# Reshaping a helical minibinder against a cupin protein

The target is a cupin domain-containing protein from Bacilli: MDAKEYIERLNLALHPEGGYFKEVYQAKDEYELAEGKRKYFTSIYFLLTPETKSHLHRLNHDEVWYYHDGASLKIHCLYPDGHYQLVKLGKNLVNGEQLSFVVPAGVIFGSELAEGKFALVETVK

The starting design is a 65-residue minibinder: QEHDEEIREIIELAIDALRMFDNAIQRPFNKNDPPSPEEIEEVIELAAMIMFSFIYLLEKIRESQ

Folding the sequences together gives this model.
Amino acid sequence: MDAKEYIERLNLALHPEGGYFKEVYQAKDEYELAEGKRKYFTSIYFLLTPETKSHLHRLNHDEVWYYHDGASLKIHCLYPDGHYQLVKLGKNLVNGEQLSFVVPAGVIFGSELAEGKFALVETVK
Amino acid sequence: QEHDEEIREIIELAIDALRMFDNAIQRPFNKNDPPSPEEIEEVIELAAMIMFSFIYLLEKIRESQ
């Protein structure tokens, strides 16, 4: 299945910041924080293409990235202590790719294709 | 005033990313041995990602004016 088929069959929308996305599920239950209520989790399909990158950003919560299909992708992680980690998400476990990775809260991170035409992932936060 | 807070957060992210990047690029060159080709490539890739993201952040600042 190629990128066009995924976009059509999953009904992905063009993301304003690049790539394609769709909210898969938002938990009904909430919990209280000082700044207000938050859902227990939200999960999103995200499809990256060579023309798009997820720019660097930082979240107040952990975010799990699950590889689904396509090419492998790179997640660039800048940790608060100043070290850098490059994570490859994909199915080639022999070459050190991972099927999933947790980006911890407070890490500055961004993603891009390692190669190929697209990568499909699901993120949960 | 909400625009001022968004701009401040964007600037803070950019400053923190620069500080973390400075540390990340110095580590391969702080050894007795020269950096490996893989270490050099990782630094180049990180720099490209940072440049891409800073252009994006600057455009967000411009749009928030």

The site combines strands and loops. Target Leu56, Leu78 and Ile108 offer a nonpolar patch, bordered by the charges of target Arg58, Lys74 and Glu112. The binder covers it with Leu13, Ala17 and Met20 from helix 1, and with Leu46, Met49 and Ser53 from helix 2.

All structures and outcomes here are computed rather than measured, so experiments might disagree. Each round is compared with the incumbent, the best design so far.

## The nonpolar patch and its neighbors

How does the starting design respond to p.Leu13Ile + p.Glu42Asp + p.Met49Ile? It ranks far worse. Originally, binder Leu13 rests against target His57, Arg58 and Ile108, binder Glu42 meets target Leu86, and binder Met49 stretches between target Leu56, His76 and Glu112. The replacements add branching near the backbone and shorten an acid, but the variant has no reliable modelled placement to show which matters.

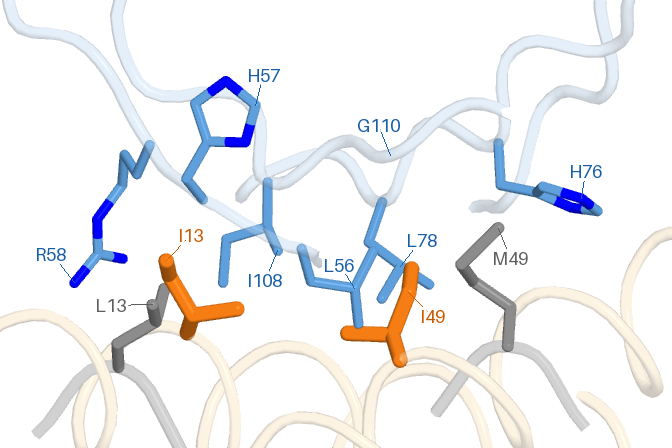
Binder p.Met49Ile and p.Leu13Ile are overlaid on the earlier pose, with old side chains gray, new ones orange, and target residues including Leu56, His76 and Ile108 blue. The close-ups each come from a single predicted structure, whose polar contacts are dashed; the discussion ignores those that don't recur across predictions.

What comes of p.Met20Arg + p.Ser53Asn? The pair is predicted to be strongly deleterious. Binder Met20 lies against target Leu78, Tyr79, Pro80 and Ile108, while binder Ser53 hydrogen-bonds to the backbone of target Leu56. Putting a charge in the largely nonpolar surroundings of position 20 is a plausible cost, although the new contacts are uncertain and neither replacement is tested alone.

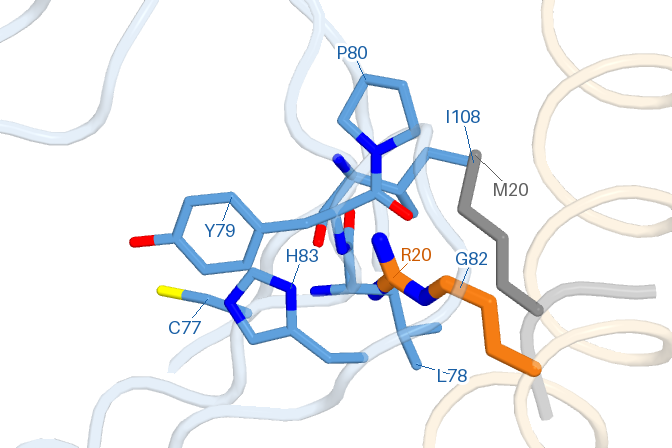
Binder p.Met20Arg is laid onto the earlier pose beside target Leu78, Tyr79, Pro80 and Ile108.

Where does p.Leu13Ile + p.Asn23Gly + p.Met49Ile stand? It underperforms badly in silico, with no trustworthy bound arrangement. Alongside the two isoleucines, glycine removes the binder side chain next to target Gly82 and may loosen helix 1. The overlap with the first round casts suspicion on the isoleucines in this setting, without separating them.

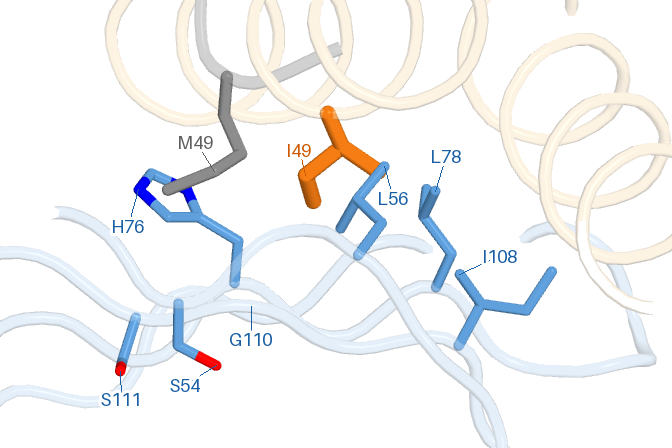
Binder p.Met49Ile is superimposed on the earlier pose among target Ser54, Leu56 and His76.

What does p.Met20Tyr + p.Arg27Leu do? It is computed to be favorable, and both replacements enter the incumbent. Binder Tyr20 keeps methionine's partners, target Leu78, Tyr79, Pro80 and Ile108, now covering them with a broad, rigid ring. In the binder's loop, Leu27 gives up the contact that arginine makes with target His83. The ring may suit this surface, but the gain could also come from the loop.

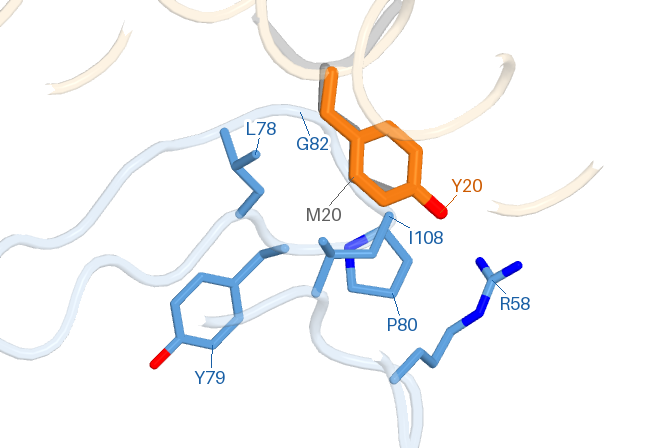
Binder p.Met20Tyr appears with target Leu78, Tyr79, Pro80 and Ile108.

How does p.Leu13Ile + p.Pro28Met + p.Met51Ala compare? It is predicted to be neutral and is not kept. Binder Ile13 retains target His57, Arg58 and Ile108, and binder positions 28 and 51 have no lasting target partner before or after. Binder Asn23 and Ile50 slip away from target Gly82 and Leu56, respectively. Isoleucine thus seems tolerable at position 13.

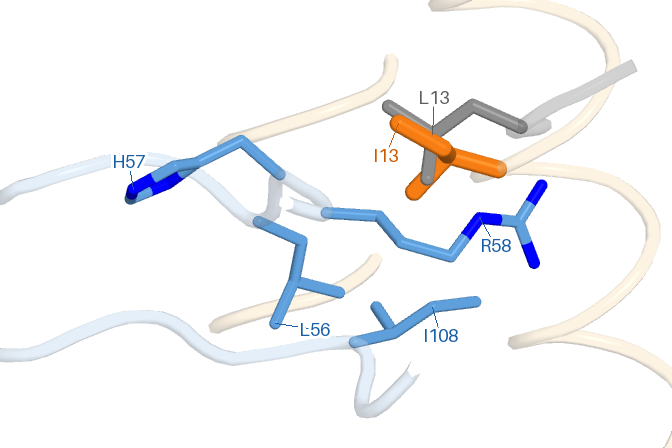
Binder p.Leu13Ile is shown with target Leu56, His57, Arg58 and Ile108.

## Along helix 2 and across to helix 1

What is the effect of p.Glu39Asp + p.Glu45Arg? The design ranks worse. Binder Glu39 makes no regular contact, but binder Glu45 forms a salt bridge with target Lys74. Reversing that charge removes an attraction and may leave two positive groups close together in this sequence. The modelled complex is too uncertain to confirm it.

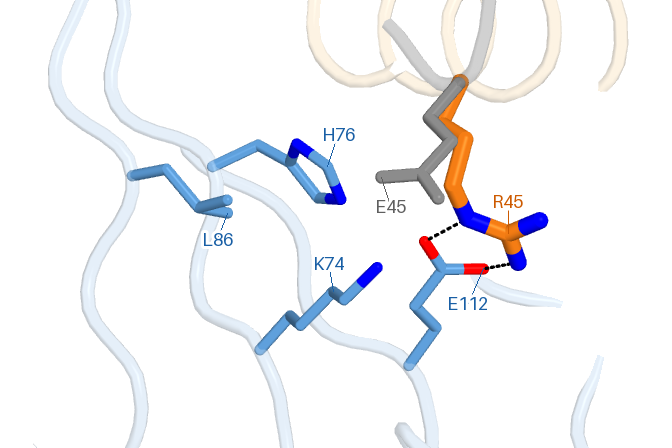
Binder p.Glu45Arg is drawn with target Lys74, His76, Leu86 and Glu112.

How does p.Gln26Lys + p.Met49Ile + p.Tyr56Asp fare? It is computed to be highly unfavorable, and no dependable placement emerges. In the incumbent, binder Gln26 has no steady partner, binder Met49 lies against target Leu56, His76, Ser111 and Glu112, and binder Tyr56 hydrogen-bonds to the backbone of target Pro16 while touching target Glu17 and His55. Aspartate lacks tyrosine's reach and could repel that glutamate, though the change at position 49 may contribute too.

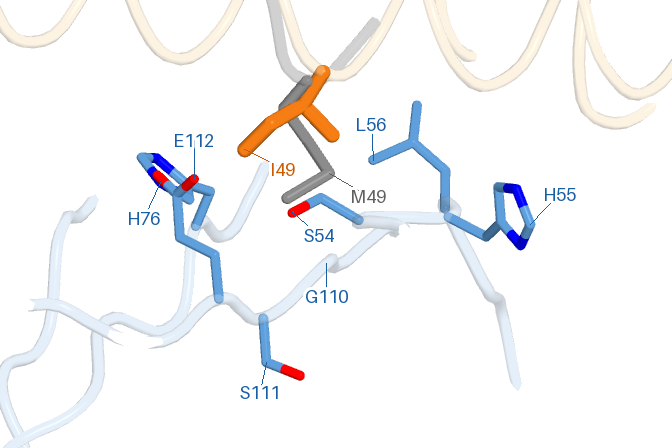
Binder p.Met49Ile is seen with target Leu56, His76, Ser111 and Glu112.

What happens with p.Tyr20Arg + p.Met49Ile? This variant ranks far worse. It disturbs both helices, trading the ring over target Leu78 and Pro80 for a charge and shortening the binder's reach toward target Glu112. Its own contacts cannot be assigned reliably. Arginine at binder position 20 again accompanies a large drop, which suggests a preference for an uncharged side chain.

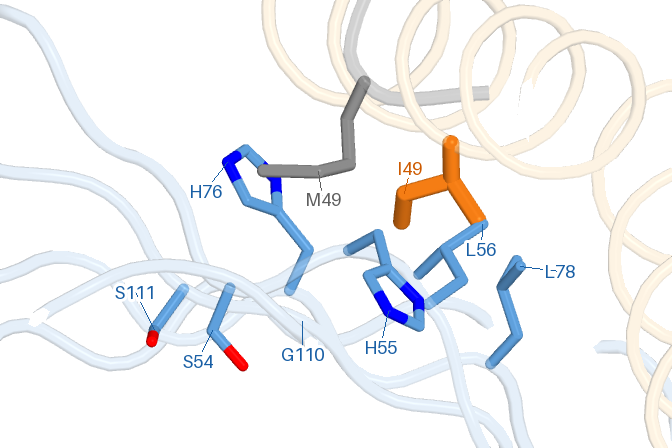
Binder p.Met49Ile is placed on the earlier pose near target Leu56, His76 and Leu78.

Does p.Tyr20Met + p.Glu42Asp move the ranking? It comes out about level, so the incumbent stays. Binder Met20 covers the same target residues as tyrosine and adds target Gly82. Binder Asp42 only grazes target Tyr84 and Leu86, much as glutamate grazes Tyr84. Unless the two effects cancel, methionine and tyrosine serve similarly, a reason for caution in crediting the earlier gain to the ring.

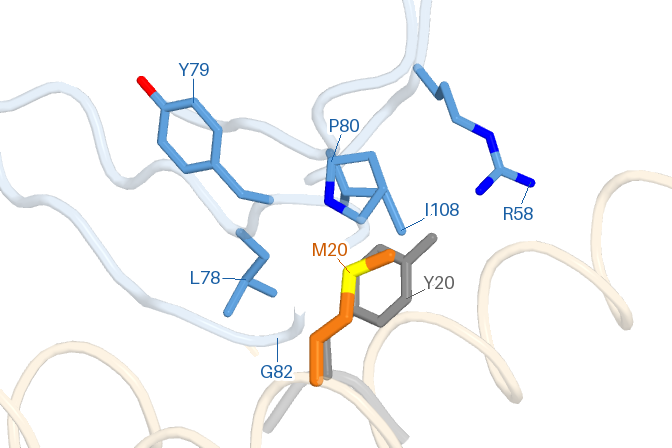
Binder p.Tyr20Met appears beside target Leu78, Pro80, Gly82 and Ile108.

## The polar rim

What follows from p.Glu12Lys + p.Asp16His + p.Phe52Gln? The set is predicted to be severely deleterious, leaving the binder's position unresolved. In the incumbent, target Arg58 forms a salt bridge with binder Asp16 and brushes binder Glu12, while binder Phe52 leans on target Lys53 and His55. Removing both acids and adding a lysine probably makes helix 1 a poorer match for the arginine, and losing the ring may add to the cost.

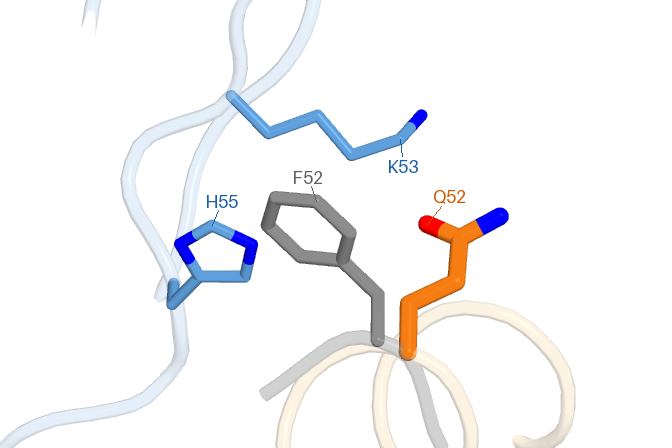
Binder p.Phe52Gln is shown with target Lys53 and His55.

Where does p.Tyr20Met + p.Phe52Gln + p.Ser53Asn land? It underperforms in silico. Binder Met20 keeps tyrosine's partners, and binder Asn53 preserves the hydrogen bond to the backbone of target Leu56. Binder Gln52, however, holds target Lys53 but loses His55. The missing aromatic contact is a reasonable suspect, although packing also shifts elsewhere, with binder Ile50 leaving target Leu56 and binder Leu13 reaching it.

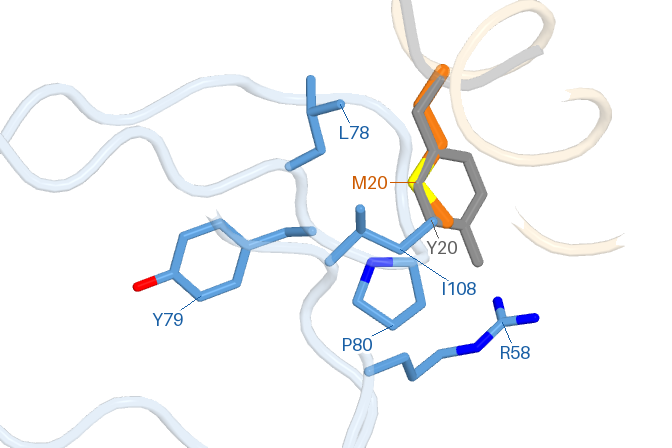
Binder p.Tyr20Met is drawn among target Leu78, Tyr79, Pro80 and Ile108.

How does the design take p.Glu12Arg + p.Phe21Leu + p.Glu42Pro? The combination is computed to be unfavorable. Binder Arg12 still skims target Arg58, now with a like charge, and binder positions 21 and 42 lose their faint contacts with target Leu78 and Tyr84. Proline may also distort helix 2. Although binder Glu9 gains a salt bridge to target Arg58, binder Tyr20 loses target Pro80 and Ile108, suggesting that peripheral replacements can unsettle central packing.

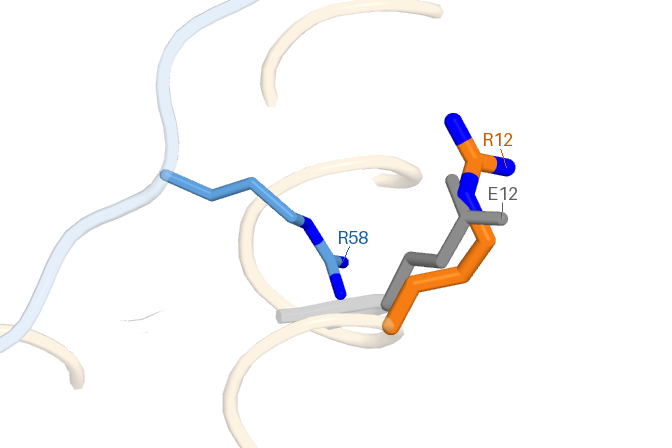
Binder p.Glu12Arg is pictured with target Arg58.

What about p.Leu13Phe + p.Glu45Arg? It ranks worse. Binder Phe13 keeps leucine's partners and adds target Leu56. Binder Arg45 forms a salt bridge with target Glu112 but sits close to the positive target Lys74, which now pairs with binder Glu42. Charge repulsion or the bulkier ring may outweigh these new contacts.

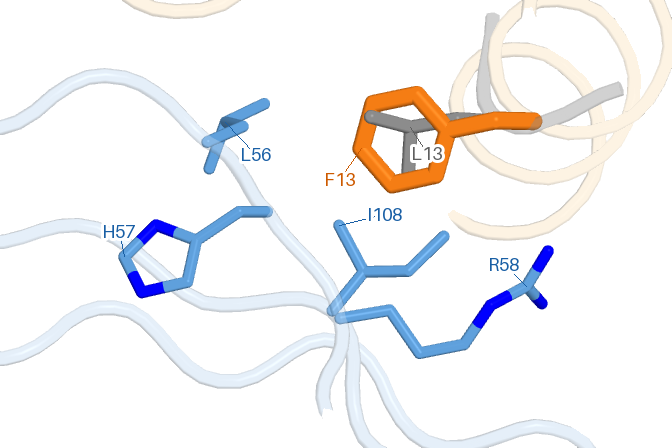
Binder p.Leu13Phe appears with target Leu56, His57, Arg58 and Ile108.

What results from p.Leu13Ile + p.Ser53Asn + p.Tyr56Asp? It is predicted to be markedly deleterious, with no credible bound geometry. Binder Ile13 and Asn53 each preserve their position's contacts in an earlier round, so suspicion falls on binder Asp56. It removes the ring beside target His55 and may bring an acid near target Glu17, but it is never tested alone.

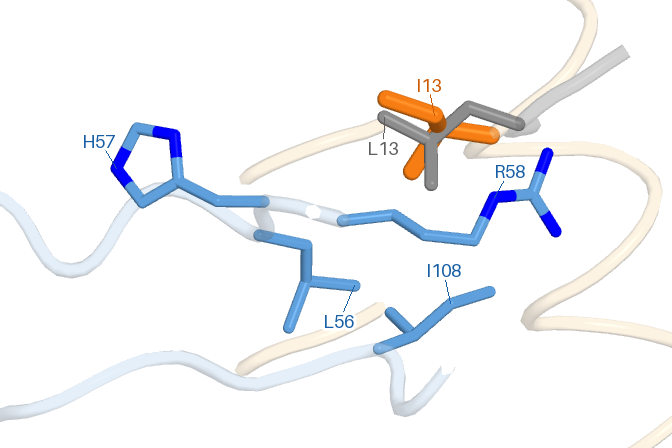
Binder p.Leu13Ile is seen beside target Leu56, His57, Arg58 and Ile108.

## The strand surface and adjoining loops

How does p.Glu45Gln + p.Leu46Lys perform? It ranks far worse. Glutamine cannot keep the salt bridge to target Lys74, and lysine puts a charge where binder Leu46 nestles against target Leu78 and Tyr84. Burying an unpaired charge is generally costly, which could explain the drop, though the variant cannot be positioned with confidence.

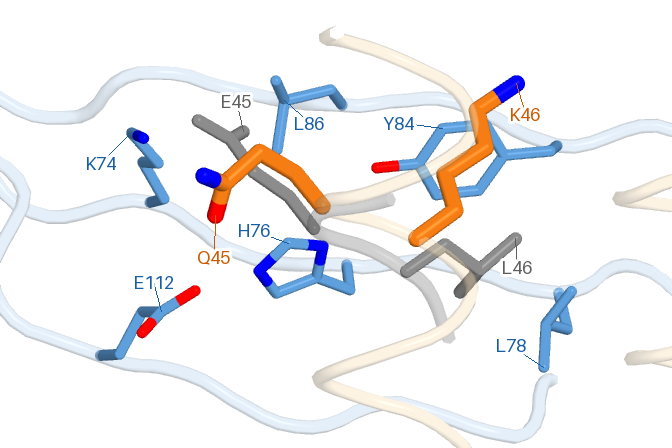
Binder p.Leu46Lys and p.Glu45Gln are overlaid on the earlier pose with target Lys74, Leu78 and Tyr84.

What does p.Ala14Leu + p.Glu42Asp + p.Glu45Arg bring? It outperforms the incumbent in silico, and all three replacements carry forward. Binder Asp42 takes over the salt bridge to target Lys74 and touches target Leu86, while binder Arg45 pairs with target Glu112. Nearby, binder Leu46 gains target His76 and binder Leu13 gains target Leu56, although binder Phe52 loses target His55.

Both earlier designs with binder Arg45 have glutamate at position 42, so the shorter acid may let the charge pairs settle more comfortably. Binder Leu14 has no steady target contact, but an effect within the binder cannot be excluded.

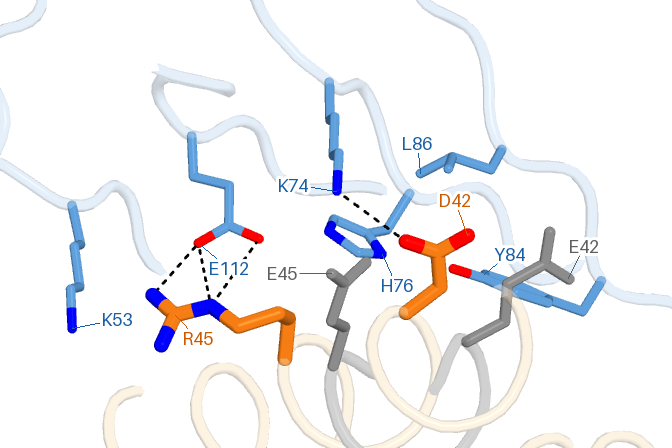
Binder p.Glu45Arg and p.Glu42Asp are shown with target Lys74, Tyr84, Leu86 and Glu112.

How does p.Ala17Tyr + p.Tyr20Val + p.Arg45His turn out? It is computed to be strongly unfavorable. Binder Tyr17 keeps alanine's contact with target Ile108 and adds a hydrogen bond to the backbone of target Leu56. Yet binder Val20 loses target Tyr79, Pro80 and Ile108, and the salt bridges from binder positions 42 and 45 disappear. These losses probably outweigh the new bond.

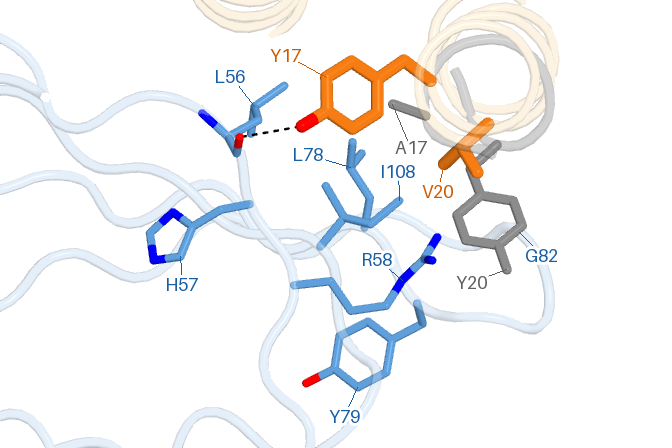
Binder p.Tyr20Val and p.Ala17Tyr are drawn with target Leu56, Leu78, Gly82 and Ile108.

Where does p.Phe21Gly + p.Leu27Phe + p.Leu46Ala leave the design? It underperforms by a wide margin in silico. Binder Ala46 retains target Tyr84 but no longer reaches target His76 or Leu78. Binder position 21 still only brushes target Leu78, and position 27 remains without a partner. A gap over the strands is a likely cost, and glycine may also destabilize helix 1.

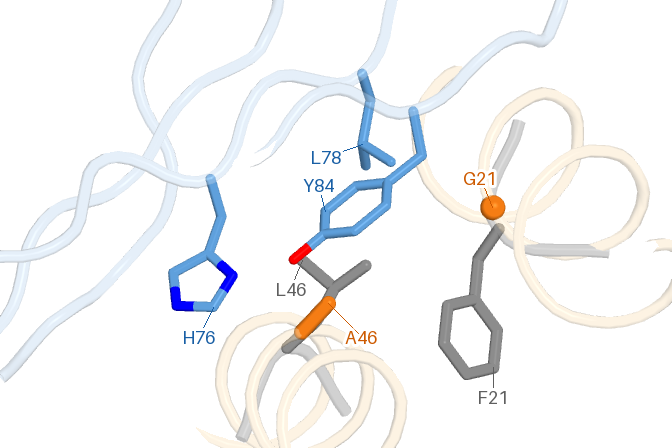
Binder p.Leu46Ala and p.Phe21Gly appear with target His76, Leu78 and Tyr84.

What is the outcome of p.Glu41Ser + p.Met49Ile + p.Ser53Asn? The set is predicted to be beneficial and is kept. Binder Ile49 holds target Leu56 and His76, gives up target Gly110, Ser111 and Glu112, and gains target Ser54. Where serine hydrogen-bonds to the backbone of target Leu56, binder Asn53 bonds to the backbones of both target Ser54 and Leu56, and rests against target His55. Binder position 41 has no steady contact either way, while binder Ala24 gains a backbone hydrogen bond with target Gly82.

Binder Ile49 and Asn53 each appear in earlier losing designs, but never together or on this incumbent. The shorter isoleucine may make room for asparagine's amide to engage the loop, or the rearranged salt bridges may support both.

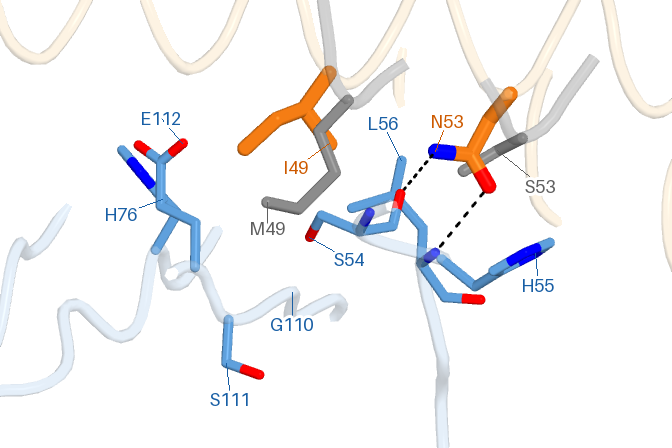
Binder p.Met49Ile and p.Ser53Asn are shown with target Ser54, His55, Leu56 and His76.

## The whole interface

The best design overall carries p.Ala14Leu + p.Met20Tyr + p.Arg27Leu + p.Glu41Ser + p.Glu42Asp + p.Glu45Arg + p.Met49Ile + p.Ser53Asn. It ranks far better than the start, and its interface is predicted with confidence.

Its sequence is: QEHDEEIREIIELLIDALRYFDNAIQLPFNKNDPPSPEEISDVIRLAAIIMFNFIYLLEKIRESQ

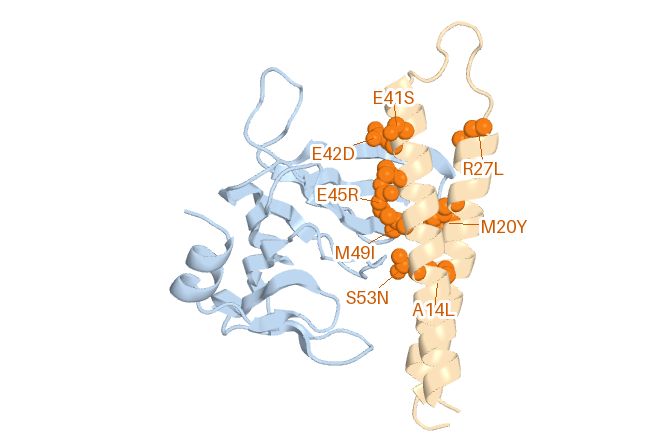
The final complex shows the target in pale blue and the binder in pale orange, with side chains that differ from the start as orange spheres.

The predictions favor a nonpolar binder face over target Leu56, Leu78 and Ile108. That means leucine or isoleucine at binder position 13, a large uncharged residue such as tyrosine or methionine at 20, and leucine at 46. Position 49 takes methionine, or isoleucine in the company of binder Asn53, whose amide engages the target's loop backbone. Aromatic rings at binder positions 52 and 56 appear worth keeping beside target His55.

Around this face, the predictions favor matched charges: binder Asp16 with target Arg58, binder Asp42 with target Lys74, and binder Arg45 with target Glu112. They disfavor designs that put positive charges or small side chains at binder positions 20 or 46, aspartate at 56, or glycine or proline within the helices. These preferences come from combined replacements, so neighbors such as binder positions 42 and 45, or 49 and 53, are best judged together.